# Designing a nanobody against a prophage PSPPH06 tail fiber protein

The target is a putative tail fiber protein from prophage PSPPH06.

Target sequence: MTMYFLPSTGGFRESTIHTIPSDAVEITSEEHRALLDAQSQGCSIQPGPDGRPVAVEPPAPSSEQLAASIRAERDRRLAAVVWLRDRHRDELELGLATTLDIVRYSALMTYIQALRDLPEQAGFPWTGPEDAACPWPGEPA

Starting nanobody, numbered sequentially along the chain: QVQLVESGGGLVQPGRSLRLSCAASGYTFSSYFAAWYRQAPGKQRELVASISSLGNAEYADSVKGRFTISRDNGKNTVYLQMNSLKPEDTAVYYCNVDDPDYWGQGTQVTVSS

All structures and binding changes here are computed predictions, not measurements.

## The CDR2 and CDR3 loops

Should I prioritize S52Y when choosing which binders to make? No, predicted binding falls. In CDR2, the binder's Ser52 rests against the target's Glu93 and hydrogen-bonds to it. The mutant cannot be placed confidently on the target, perhaps because a tyrosine ring needs more room than this spot offers. The starting design remains the reference.

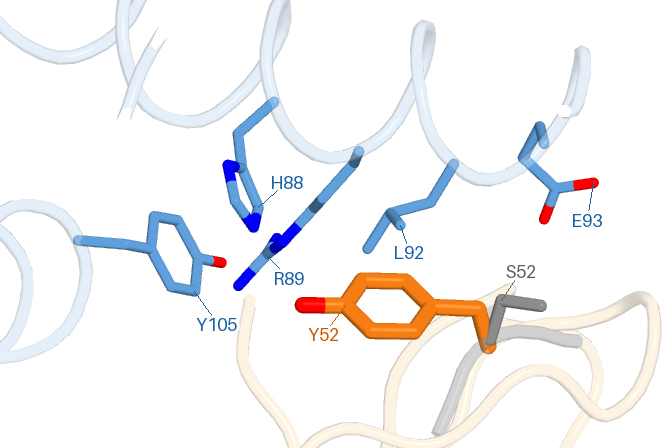
S52Y near the target's Arg89, Leu92 and Glu93, with the old side chain gray, the new one orange and target residues blue. These views use one predicted model apiece and draw its polar contacts as dashes; the text follows the consensus of the predictions, so the two can differ.

How would binding shift if the binder took on D98N? It would likely weaken. Asp98, in CDR3, forms a salt bridge with the target's Arg89. Asparagine has a similar shape but no charge, and the mutant has no reliable pose, suggesting that the charge pair helps anchor the starting design.

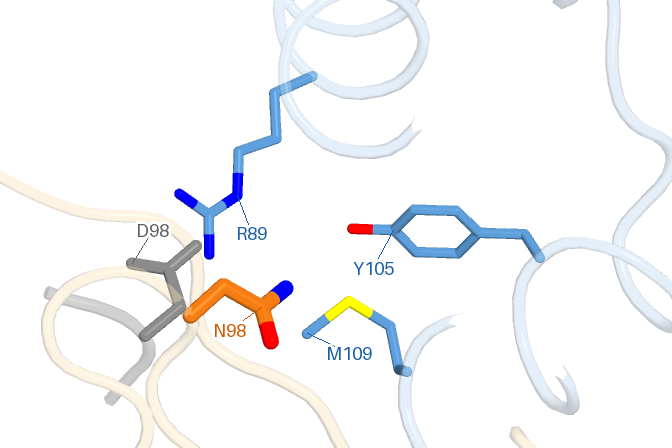
D98N with the target's Arg89, Tyr105 and Met109.

In the model, do S52A, S53W, D98N and P100D together tighten or loosen the complex? They tighten it. In CDR2, Ala52 gives up serine's hydrogen bond but packs against the target's Leu92 as well as Glu93, while Trp53 keeps only the backbone bond to Glu93. In CDR3, Asn98 trades the salt bridge for a backbone hydrogen bond to the target's Arg89, and Asp100 grazes its Arg116, where proline had no steady contact.

The binder's unchanged Asp99 also engages, reaching the target's Tyr105, Met109 and Arg116. No single change can take the credit, and D98N, unfavorable alone, is at least tolerated in this company. This mutant becomes the reference.

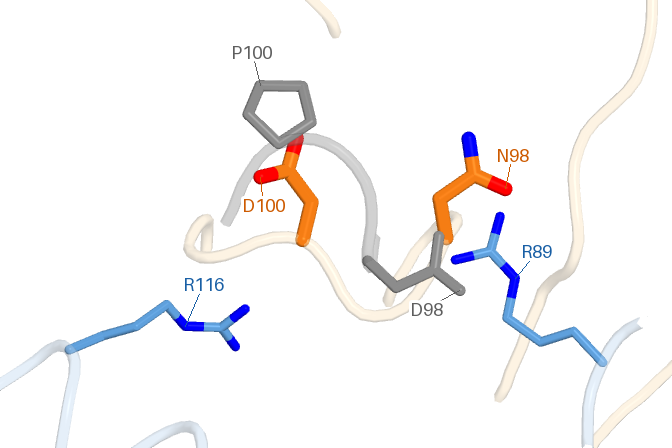
D98N and P100D with the target's Arg89 and Arg116.

Should I expect E58Q to boost binding? Yes, a boost is predicted. At the end of CDR2, Glu58 hydrogen-bonds to the target's His88 and lies against its Leu92 and Ile102. Gln58 keeps those interactions and adds a hydrogen bond to the target's Thr98. A neutral amide, able to both donate and accept hydrogen bonds, probably suits this partly greasy patch better than a charge. E58Q joins the reference.

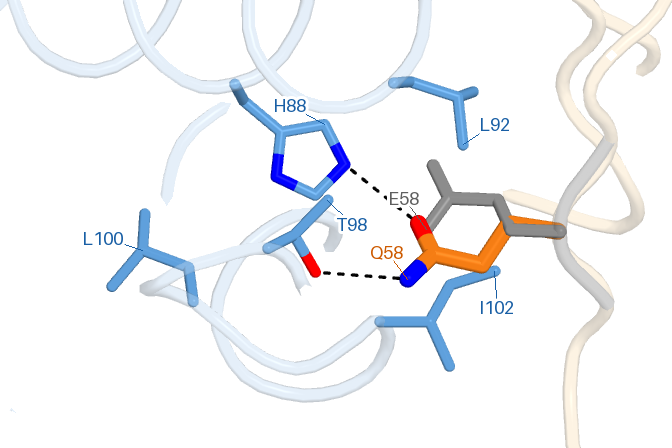
E58Q among the target's His88, Leu92, Thr98 and Ile102.

Is D101W worth prioritizing? No, predicted binding falls sharply. Asp101 in CDR3 hydrogen-bonds to the target's Gln113 and leans on its Arg116, though it also sits near the like-charged Asp117. Tryptophan spreads across the target's Met109, Ile112, Gln113 and Arg116 but loses the hydrogen bond. The binder's Asn98 also loses its bond to the target's Arg89, which pairs with Asp99 instead. The extra packing apparently cannot make up for disturbing this polar network.

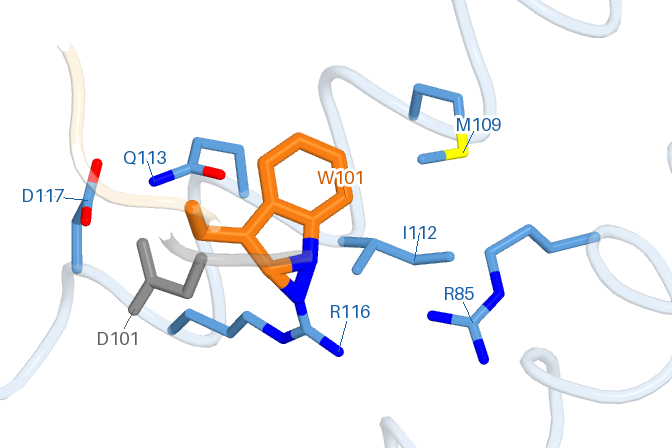
D101W with the target's Met109, Ile112, Gln113, Arg116 and Asp117.

What would L54F, N56Y, A57S and D99S together do to binding? It would likely weaken greatly, and the model finds no convincing pose. In the reference, CDR2's Leu54 and Asn56 hold the target's Leu92–Glu93 stretch, and Ala57 brushes Leu92. Asp99 in CDR3 touches the target's Arg85, Tyr105, Met109 and Arg116. Two new aromatic rings and a lost charge offer several possible causes, which this mutant cannot separate.

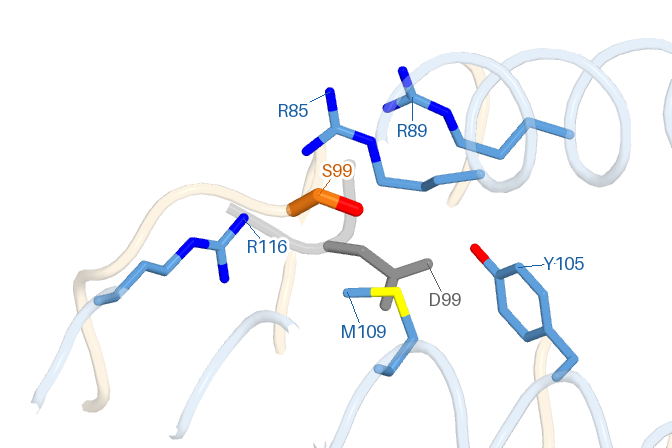
D99S, laid onto the reference pose, with the target's Arg85, Arg89, Tyr105, Met109 and Arg116.

## The surface around the target's Leu92

Does Q58W tighten or loosen the modelled complex? It loosens it greatly, leaving no dependable pose. Tryptophan removes the amide that bonds to the target's His88 and Thr98, and its rigid ring may not fit beside Leu92 and Ile102. Hydrophobic neighbors do not guarantee room for a large hydrophobic residue.

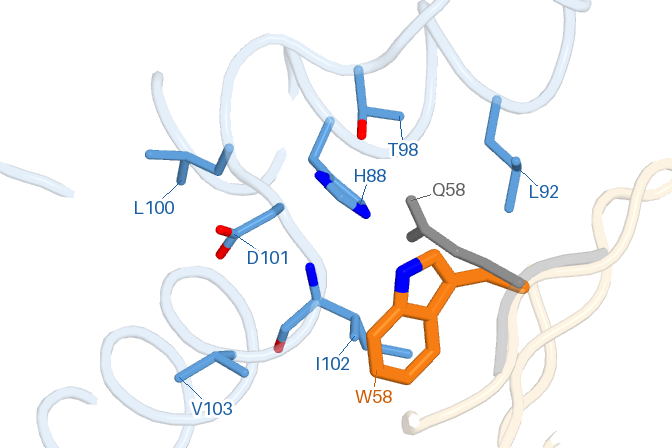
Q58W, laid onto the reference pose, with the target's His88, Leu92, Thr98 and Ile102.

Should I expect a boost from N56R? No, expect a steep decline. The binder's Asn56 hydrogen-bonds to the backbone of the target's Leu92 and Glu93, near the end of a helix. Arginine lies against Leu92 and Gly95 without making those bonds, and the binder's Leu54 stops packing on Glu93. The short amide seems to have just the reach that this backbone requires.

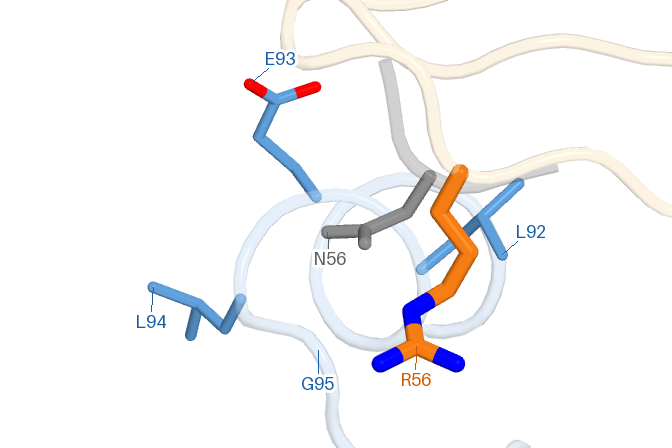
N56R beside the target's Leu92, Glu93, Leu94 and Gly95.

Should S50P be a priority to make? Yes, predicted binding rises. Ser50, at the start of CDR2, only skims the target's Leu92, whereas proline's compact nonpolar ring settles against both Leu92 and Ile102, plausibly filling the space better.

Other contacts shift too. The binder's Asp99 gains salt bridges to the target's Arg85 and Arg89 while losing its hydrogen bond to Tyr105. Framework Leu47 loses its packing on the target's Ile102 and its backbone bond to Ser106. The benefit may therefore be partly indirect. S50P is carried into the reference.

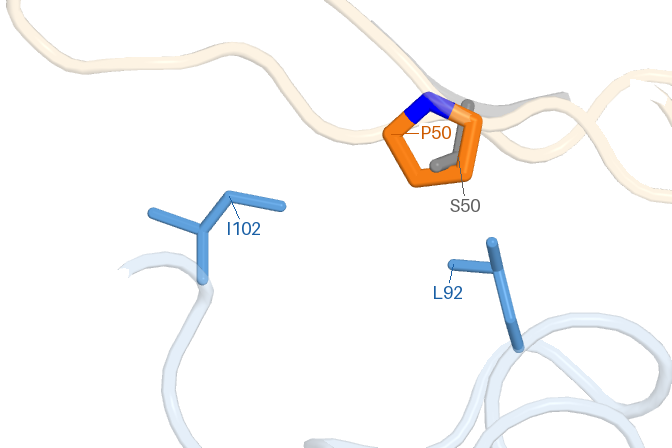
S50P with the target's Leu92 and Ile102.

How would binding respond to A52T? It would likely weaken. Like alanine, Thr52 touches the target's Leu92 and Glu93, and it even adds a hydrogen bond to Glu93. However, the binder's Pro50 loses contact with Leu92, so the branched side chain may be nudging its neighbors out of place.

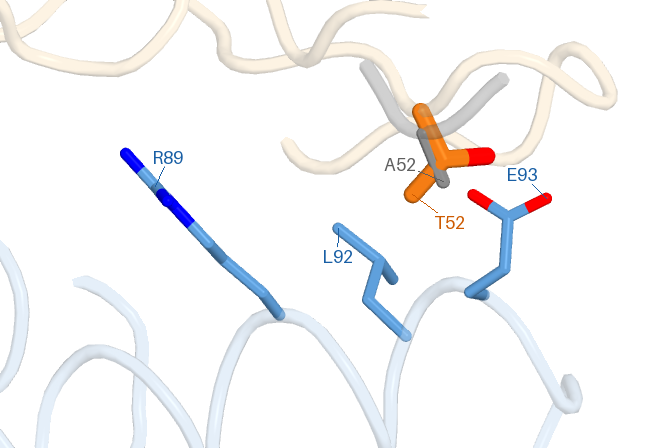
A52T with the target's Arg89, Leu92 and Glu93.

## Around the target's Arg116 and Glu93

In the model, does D100L tighten or loosen the complex? It loosens it greatly, and no trustworthy pose emerges. Asp100 in CDR3 has only a glancing contact with the target's Arg116, so direct contacts do not explain an effect this large. The aspartate may support the loop's shape or offer general attraction to the target's arginines.

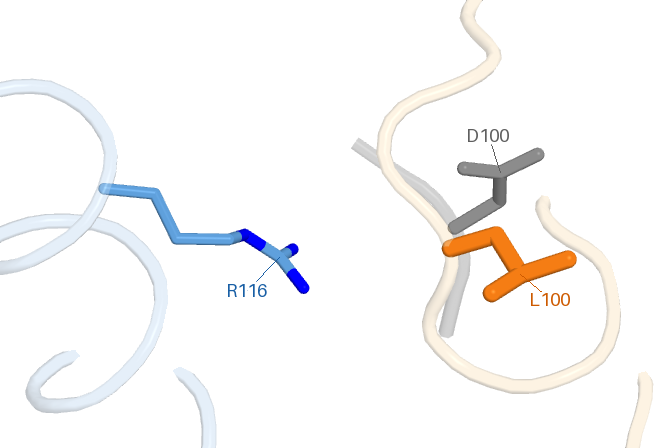
D100L, laid onto the reference pose, with the target's Arg116.

Is W53I likely to boost binding? No, a decline is predicted. Both residues at this CDR2 position bond to the target's Glu93 through their backbone, so the contacts leave the difference unexplained. Isoleucine, which branches close to the backbone, might suit the loop's shape less well.

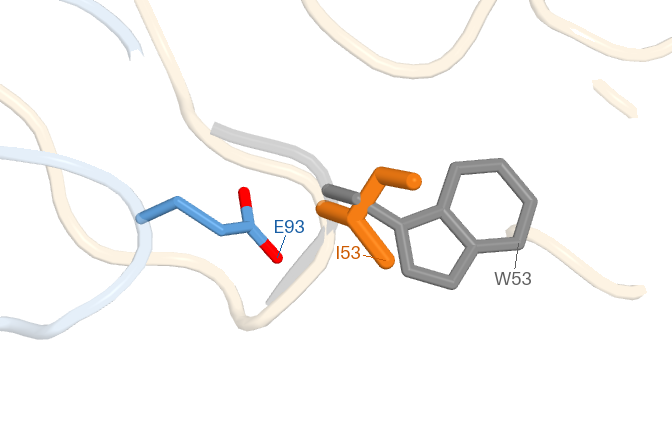
W53I beside the target's Glu93.

Should I prioritize L54R? There is no particular reason to, as predicted binding is about the same. Arg54 keeps leucine's backbone bond and packing with the target's Glu93 and adds a salt bridge to it. That charge pair may only repay the cost of shedding water and ordering a flexible side chain. The reference keeps Leu54.

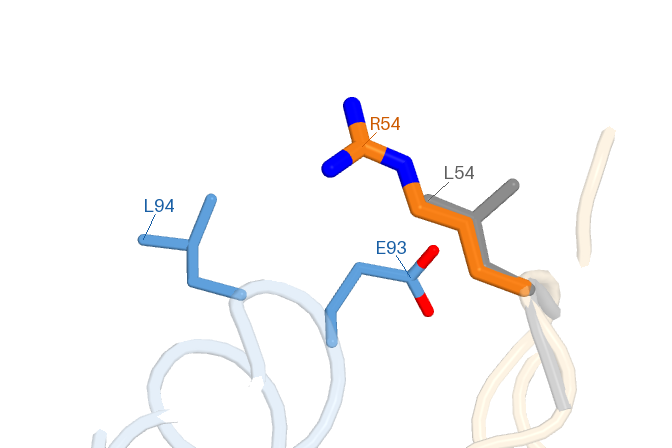
L54R with the target's Glu93 and Leu94.

How would binding shift with A52V? It would probably weaken. Valine still contacts the target's Leu92 and Glu93, but the binder's Phe33 and Pro50 both lose Leu92, with Phe33 picking up the target's Tyr105. The binder's Asn56 also drops its bond to the Glu93 backbone. Together with tyrosine and threonine, this points to a size limit at position 52, whether the side chain is polar or not.

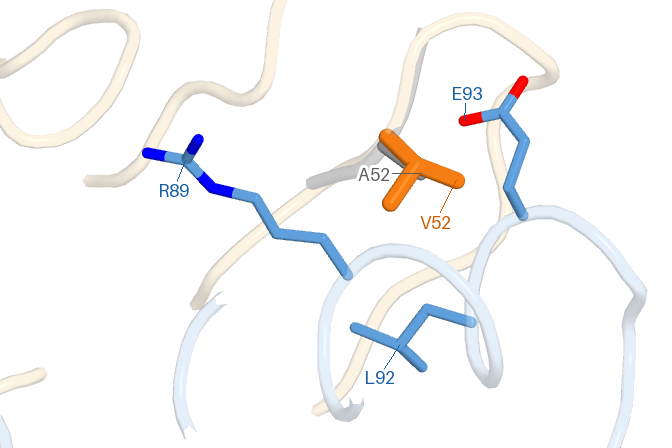
A52V with the target's Arg89, Leu92 and Glu93.

Does N56G tighten or loosen the computed complex? It loosens it. Glycine has no side chain to bond with the backbone of the target's Leu92 and Glu93, and it keeps only a faint touch on Leu92. Farther away, framework Trp103 stops packing on the target's Gln113. Since both a longer side chain and none at all fare worse, asparagine's hydrogen bonds are probably what matters.

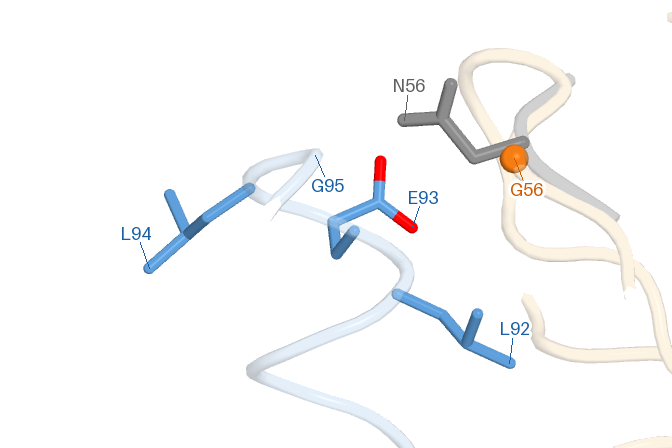
N56G beside the target's Leu92, Glu93, Leu94 and Gly95.

## CDR3 and the target's arginines

Should I expect D99Y to boost binding? No, expect a large decline. The binder's Asp99 forms salt bridges with the target's Arg85 and Arg89, packs against Met109 and bonds to Arg116 through its backbone. Tyr99 makes no steady contact with the target at all. A small acid appears much better suited to this basic patch than a bulky, neutral ring.

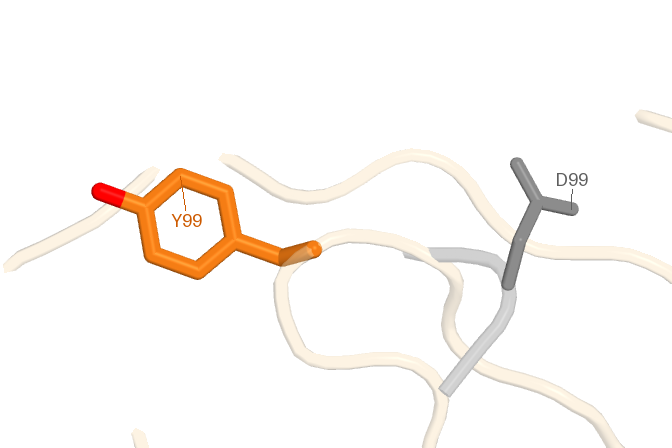
D99Y, with the reference binder laid onto the new pose and no target residue close enough to draw.

## What this target wants from a binder

The best design overall carries S50P, S52A, S53W, E58Q, D98N and P100D. It is predicted to bind far better than the start, with moderate confidence in the modelled interface.

Its sequence: QVQLVESGGGLVQPGRSLRLSCAASGYTFSSYFAAWYRQAPGKQRELVAPIAWLGNAQYADSVKGRFTISRDNGKNTVYLQMNSLKPEDTAVYYCNVNDDDYWGQGTQVTVSS

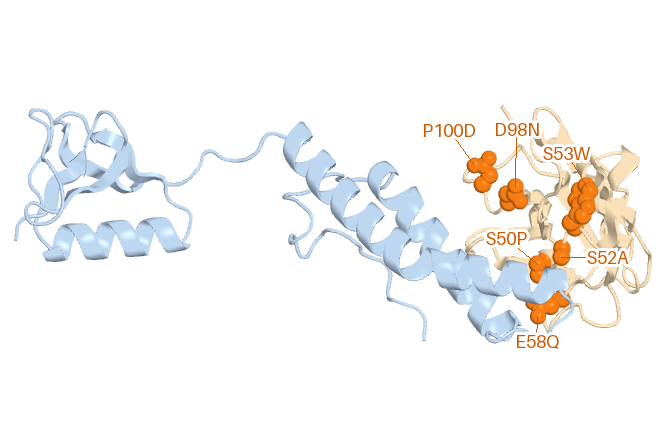
The whole final complex, with the target pale blue, the binder pale orange and side chains that differ from the start as orange spheres.

Around the target's Leu92, the predictions favor a close fit from the binder's Phe33, a compact Pro50 and a small Ala52. They also favor neutral amides: Asn56 for the target's Leu92–Glu93 backbone, and Gln58 for its His88 and Thr98. Binder positions 53 and 54 hold Glu93 through their backbones, with tryptophan preferred to isoleucine at 53 and either leucine or arginine acceptable at 54.

In CDR3, the predictions favor aspartates: Asp99 for the target's Arg85 and Arg89, Asp101 for its Gln113 and Arg116, and Asp100 for less clear reasons. Framework Leu47 and Trp103 add contacts along the target helix bearing Tyr105 and Gln113.

The predictions argue against enlarging binder position 52, replacing Asn56, putting tryptophan at 58, making D98N alone in the starting design, or swapping the aspartates at 99 to 101 for bulky hydrophobic residues. An added contact is a poor bargain here when it displaces those already in place.